# A helical minibinder against an ABM domain-containing protein

The site on this ABM domain-containing protein, from the Terrabacteria group, posed a problem of mixed chemistry. Nonpolar side chains lay beside a loop bearing both positive and negative charge, so a binder had to cover a greasy surface while leaving the neighbouring charges either paired or in water.

Target sequence: MNKDKKMTHTSMAYFSCKEGMGEVLLPAVLEGLTETRAFEGNLSIHTFVDQDNSDRIILWEQWATRENYEAYLHWRVETGMIEGLTPFLTEPPQFTHLEPKD

Starting minibinder, 80 residues: SEEERKEALRRIIEELIAQYDELVDELEAARARLEEAFASESSEEVEEEIEYLRGREDYFKRQIRKLRKKLRVVLYLLSQ

In silico complex, binder last:
Amino acid sequence: MNKDKKMTHTSMAYFSCKEGMGEVLLPAVLEGLTETRAFEGNLSIHTFVDQDNSDRIILWEQWATRENYEAYLHWRVETGMIEGLTPFLTEPPQFTHLEPKD
Amino acid sequence: SEEERKEALRRIIEELIAQYDELVDELEAARARLEEAFASESSEEVEEEIEYLRGREDYFKRQIRKLRKKLRVVLYLLSQ
């Protein structure tokens, strides 16, 4: 039992790739996770591909705080990662901040 | 410079994606024409058009696969 409960932050990133681009983008996403896992406050990150649509890539993430996650996203924007992925996508990536309900 | 290298790679990606989009459009157009031909009354002329369109479909599919491979390589280089 955790007596000193920390408010961990759950987030999801959702990439809607152009037709046939999910398989092209996925290795780059996986390679980039080394830096994600090393970033301050990252607790875990897991990659999923929709079984019915290989052009939908989903990251499910746990961070120590929302501020840690937002700093990470800002860093990815500043270093050009999001810009580099944009041509492969049908819409901008979606980043969501999730409130647990159970 | 590193910045110049990354900018060049991004321009290449944008060009390749534009080519990819054009090939997908051509593939879809060929498929639409095939559907029309299949709905037409059978004739030697219709059969010849079907064979021609299948050849174009195969060509565009191969070019799309080649572009995916190129994009994987360029995206890898950009990530370095």

The target's loop ran through Lys18, Glu19, Gly20 and Met21, and its helices supplied Glu23, Val24, Pro87 and Phe88. The binder met them with two helices. Nothing here was measured experimentally; all structures and binding effects are computational predictions. Each mutant was compared with the incumbent, the best design up to that point.

## The target's loop and flanking helices

R72H changed an arginine on the binder's second helix that formed a salt bridge with target Glu23 and lay against Val24. The mutant was predicted to bind worse and was set aside. His72 still met target Val24 and also reached Pro27, but the salt bridge was gone, probably because histidine is shorter and mostly uncharged at neutral pH.

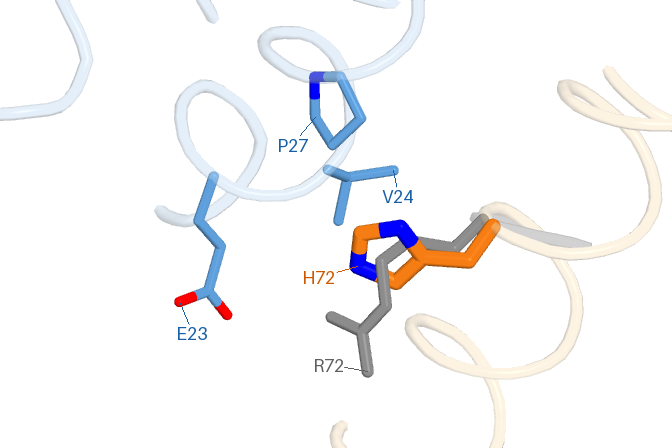
R72H, with the old side chain in gray, the new one in orange, and target Glu23, Val24 and Pro27 in blue. Each close-up shows one of several predicted models, with close polar atoms joined by dashes; some don't hold up in repeat predictions, and the text doesn't count them.

On the binder's first helix, Y20A replaced a tyrosine that hydrogen-bonded to the backbone of target Glu19 and rested against Met21. Computed binding went down sharply, and the mutant could not be placed reliably on the target. A methyl group can neither cover the methionine nor make the hydrogen bond, so the edit probably removed an anchor on the loop.

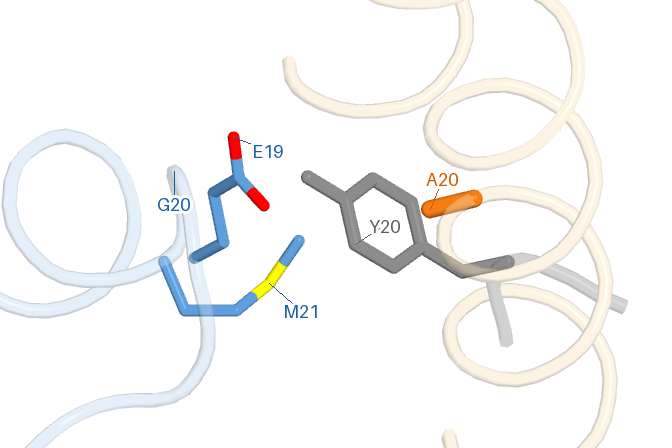
Y20A beside target Glu19, Gly20 and Met21.

Binder Ile13, which touched target Pro87 and Phe88, became its isomer in I13L. Predicted binding was essentially unchanged, and isoleucine stayed. Leu13 retained only the contact with Phe88, while binder Leu71 lost touch with that ring. A similar nonpolar volume apparently served well enough despite the different branching.

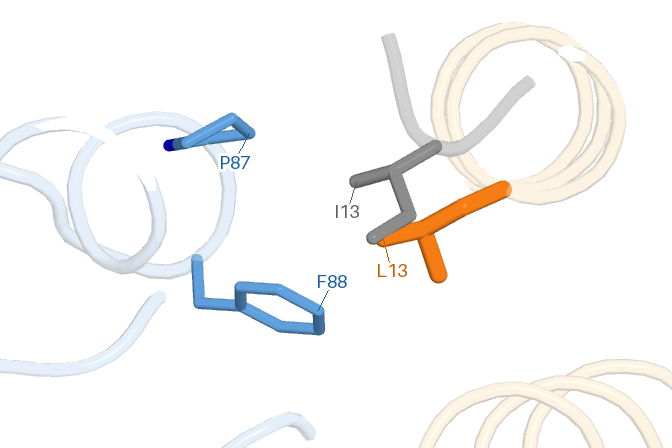
I13L with target Pro87 and Phe88.

## Along the binder's second helix

R68E reversed the charge of binder Arg68, which lay across target Val24. The result was a large predicted loss, with no dependable model of the complex. Glutamate has a shorter nonpolar stem than arginine, and its carboxylate may also have been repelled by target Glu19 and Glu23.

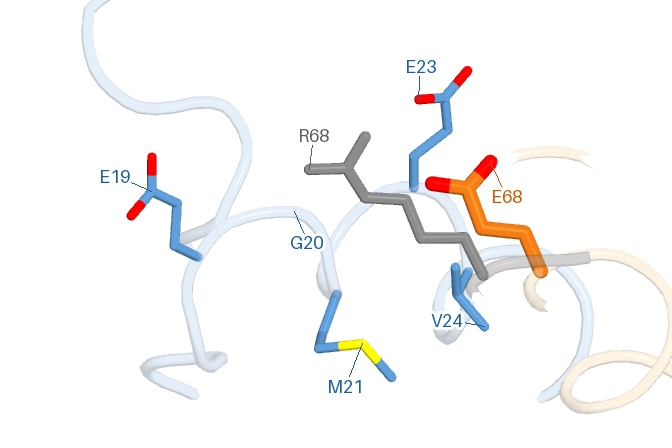
R68E near target Glu19, Gly20, Met21, Glu23 and Val24.

R68N put a small neutral amide in place of the same arginine over target Val24. This mutant was also predicted to bind far worse, and its position on the target was uncertain. Repulsion could not explain a neutral residue's effect, which suggested that arginine's reach, its positive charge or both mattered.

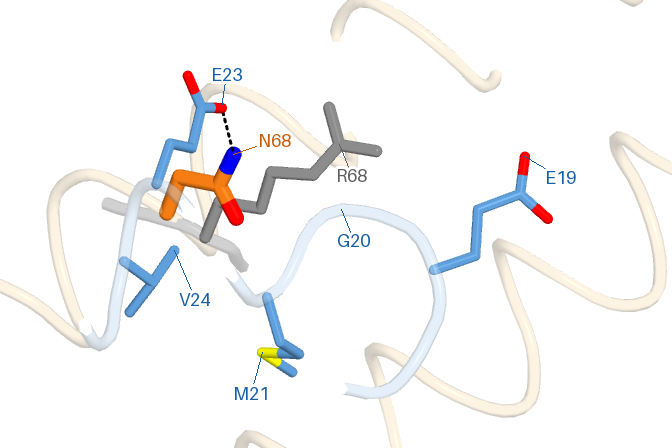
R68N facing the target from Glu19 to Val24.

Near the binder's C terminus, Y76Q replaced a tyrosine that only grazed target Glu31. Computed binding held about level, so the incumbent remained. Gln76 made an equally marginal contact, as one might expect at the rim, where an aromatic ring has little to cover.

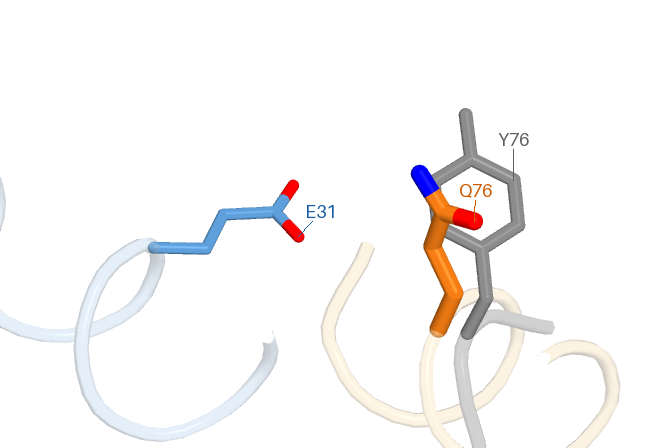
Y76Q next to target Glu31.

L75R exchanged a binder leucine that nestled among target Leu25, Ala28 and Phe88. A large predicted loss followed, and no bound arrangement could be trusted. The likely cause was the cost of taking a guanidinium group out of water and into nonpolar surroundings, perhaps compounded by crowding.

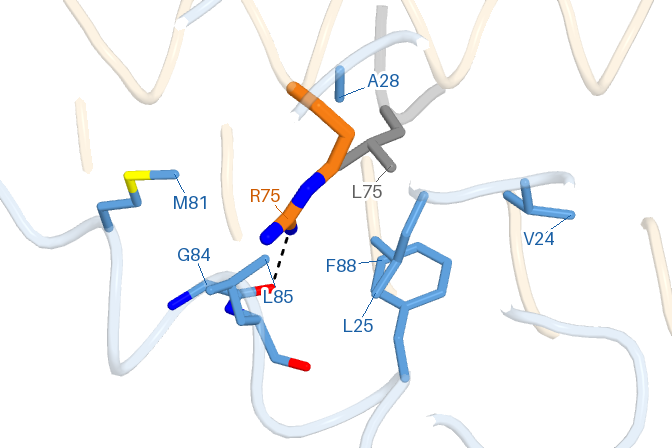
L75R among target residues including Val24, Leu25, Ala28 and Phe88.

R72K returned to the binder arginine that paired with target Glu23 and touched Val24. Computed binding went up, and this mutant became the incumbent. Lys72 kept both interactions and also laid its chain against Glu23, although binder Leu75 lost contact with target Leu25. Taken with the histidine mutant, this suggested that the position favored a flexible cation, with lysine fitting more neatly.

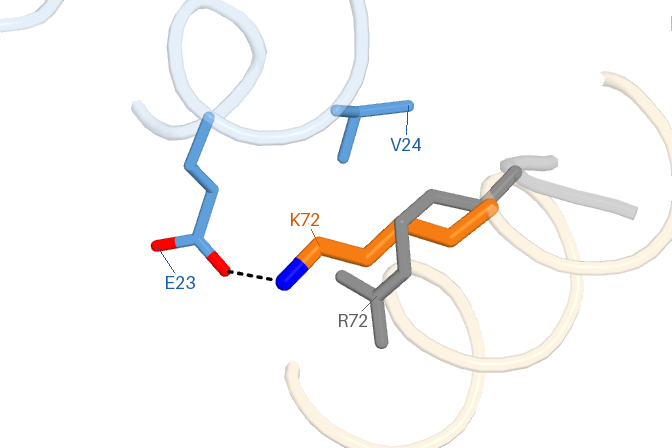
R72K with target Glu23 and Val24.

## Around target Glu19, Pro87 and Phe88

E28N neutralized binder Glu28, whose negative charge sat close to that of target Glu19. There was no appreciable predicted change, and the edit was not carried forward. Asn28 had no persistent partner on the target. Any repulsion it relieved had probably been weak, perhaps screened by water.

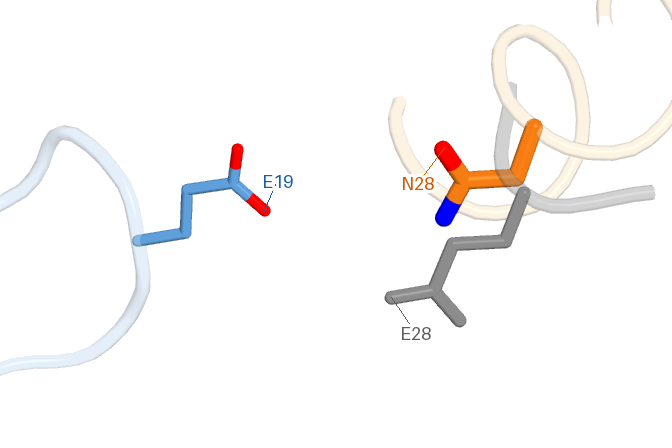
E28N and target Glu19.

I17Y introduced a phenol ring where binder Ile17 fitted against target Pro87 and Phe88. The mutant was predicted to bind much worse, and no convincing complex emerged. Although aromatic rings often stack well with proline and phenylalanine, there was probably too little room here for a long, rigid side chain with a polar tip.

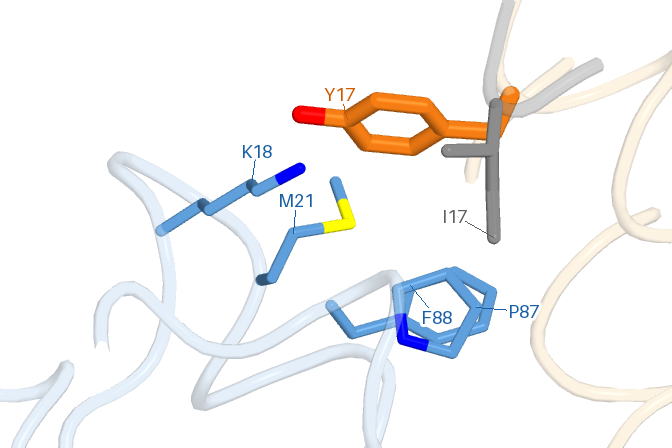
I17Y amid target Lys18, Met21, Pro87 and Phe88.

In the incumbent, binder Arg68 touched target Gly20 and Val24 and donated a hydrogen bond to the Gly20 backbone. With R68T, computed binding fell steeply, leaving the binder's placement unresolved. Threonine can form hydrogen bonds, but it is uncharged and was presumably too short to span the gap to the loop.

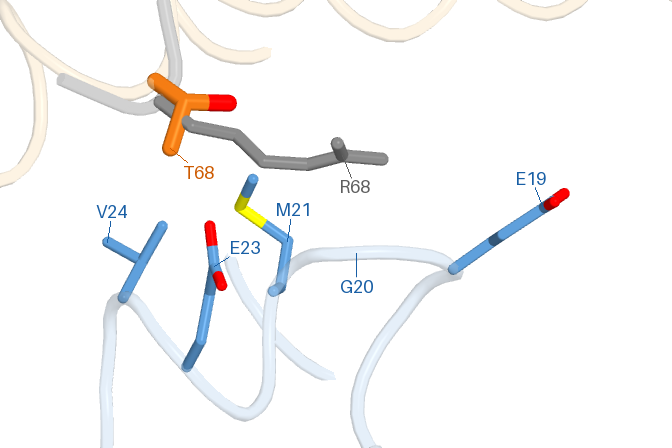
R68T opposite target Glu19, Gly20, Met21, Glu23 and Val24.

I13W enlarged binder Ile13, which in the incumbent leaned on target Phe88. This brought a large predicted loss and no reliable bound structure. Since leucine had been tolerated, bulk was the likely explanation: an indole may have held the two surfaces apart.

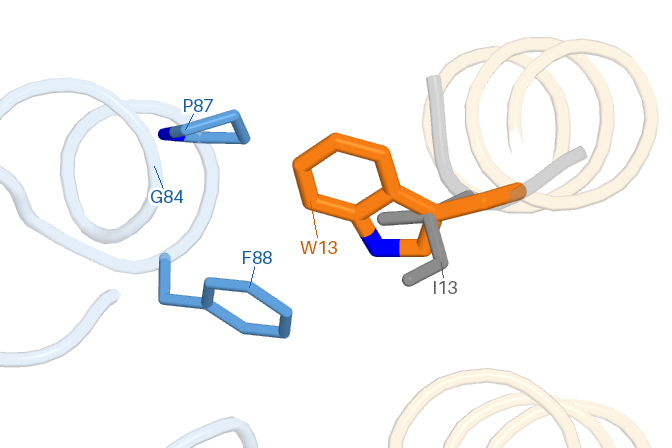
I13W beside target Gly84, Pro87 and Phe88.

One residue along, E14M replaced a binder glutamate that had no lasting contact with the target. It gave a predicted gain and joined R72K in the incumbent. Met14 reached target Pro87, and its flexible, nonpolar chain plausibly extended the hydrophobic patch without crowding binder Ile13 or Ile17.

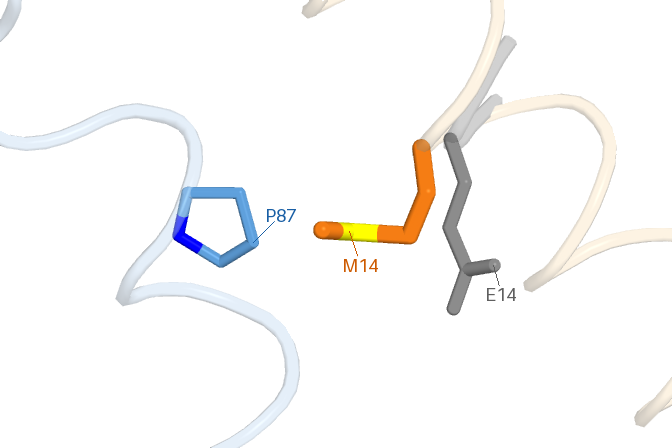
E14M with target Pro87.

## Facing the charged loop

The binder's own Val24 also lacked a consistent target contact, and V24L lengthened it by a carbon. The mutant was predicted to bind better and took over as incumbent. Leu24 lay against target Glu19, which now also formed a salt bridge with binder Arg31. Meanwhile, binder Arg68 lost its hydrogen bond to target Gly20, and binder Leu71 its contact with target Phe88. Closer engagement of Glu19 seems to have outweighed those losses.

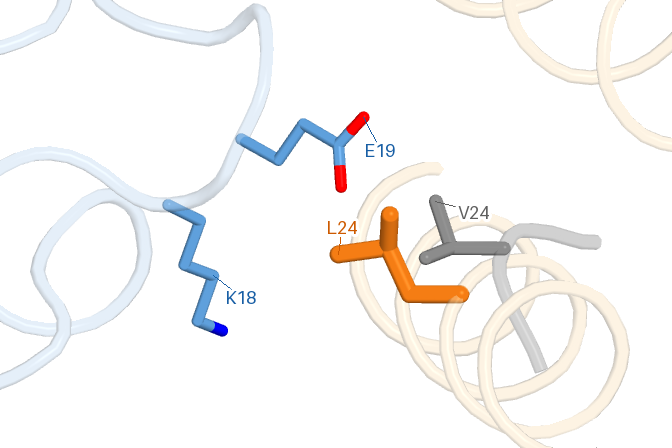
Binder edit V24L near target Lys18 and Glu19.

D21M put methionine in place of binder Asp21, the salt-bridge partner of target Lys18. Computed binding went down, so aspartate stayed. The new methionine merely brushed Lys18. Binder Arg10, Ile13 and Leu71 gained contacts with target Glu83, Pro87 and Phe88, respectively, but binder Arg31 lost its bridge to target Glu19, and binder Arg68 and Leu75 parted from target Gly20 and Val24. The original ion pair may therefore have helped hold the binder in register with the loop.

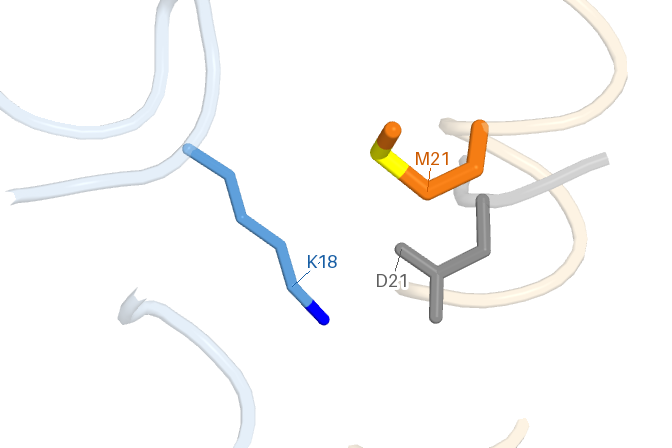
D21M opposite target Lys18.

Y20R substituted arginine for the binder tyrosine that engaged the backbone of target Glu19 and covered Met21. The predicted loss was large, and the complex could not be modelled with confidence. Arginine offers length and hydrogen-bond donors, so this result and the alanine mutant together pointed to tyrosine's shape, a rigid nonpolar ring holding a hydroxyl in position.

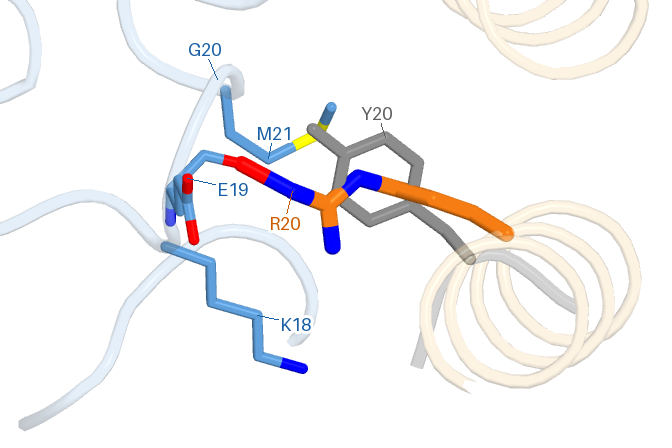
Y20R at the target loop from Lys18 to Met21.

R31Y made the opposite exchange at binder Arg31, now paired with target Glu19. Computed binding dropped a long way, with no trustworthy placement for the mutant. Tyrosine could not preserve the ion pair, and its ring may have fitted poorly. Earlier designs had managed without this bridge, however, so the contacts did not fully explain the size of the loss.

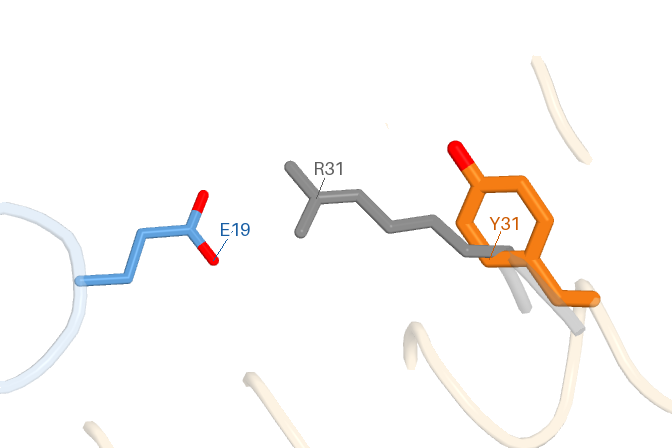
R31Y laid onto the earlier design's pose, with target Glu19.

By this stage binder Arg68 touched target Gly20, Glu23 and Val24 and formed a salt bridge with Glu23. The R68V mutant was predicted to bind far worse. Val68 still touched Glu23 and Val24, but lacked the bridge and the Gly20 contact. Binder Tyr20 picked up target Lys18, while binder Ile13, Leu24 and Lys72 lost their packing against target Phe88, Glu19 and Glu23, respectively. Nonpolar contact alone apparently could not replace a long, positively charged side chain.

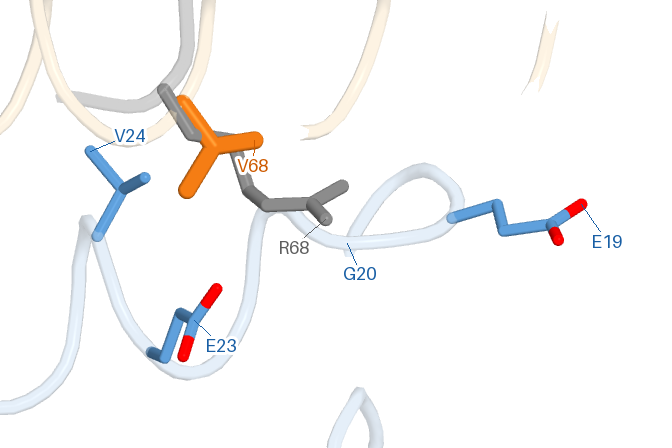
R68V with target Glu19, Gly20, Glu23 and Val24.

A turn earlier on the same helix, I64M changed a binder isoleucine that made no regular contact with the target. The outcome was a predicted gain, and the edit was kept. Met64 only skimmed target Glu19. Its unbranched chain may have suited the edge of the loop, but so slight a contact left the gain largely unexplained.

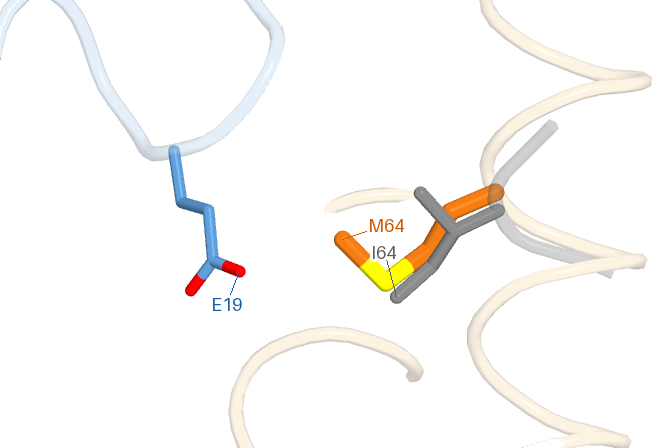
I64M near target Glu19.

## The interface as a whole

The best design overall combined E14M, V24L, I64M and R72K, and was predicted to bind far better than the start, with a confidently modelled interface.

Its sequence: SEEERKEALRRIIMELIAQYDELLDELEAARARLEEAFASESSEEVEEEIEYLRGREDYFKRQMRKLRKKLKVVLYLLSQ

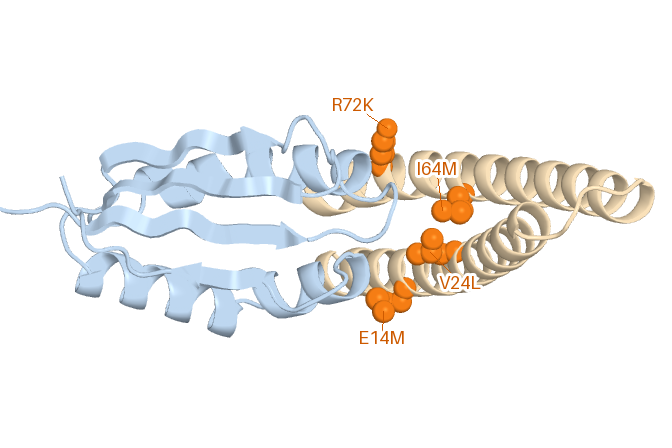
The final complex, with the target in pale blue, the binder in pale orange and side chains that differ from the start as orange spheres.

Over the target's nonpolar surface, the predictions favored medium-sized aliphatic side chains. Binder Ile13 and Ile17 covered the patch at target Pro87 and Phe88, binder Leu71 met target Met21, and binder Leu75 lay between target Val24 and Phe88. Leucine was acceptable at binder position 13, whereas tryptophan there, tyrosine at 17 and arginine at 75 were strongly disfavored.

Around the loop, they favored tyrosine at binder position 20 and complementary charges: binder Asp21 for target Lys18, binder Arg31 for target Glu19, and binder Arg68 and Lys72 for target Glu23. Every edit that removed that tyrosine or one of those charges gave a predicted loss, and position 68 accepted none of the shorter acidic, polar or nonpolar residues tried.

At the margins, the predictions were indifferent to the amides tried at binder positions 28 and 76, and favored methionine at 14 and 64 and leucine at 24. Overall they pointed to adding nonpolar reach at the edges, while avoiding extra bulk in the centre and leaving the ion pairs intact.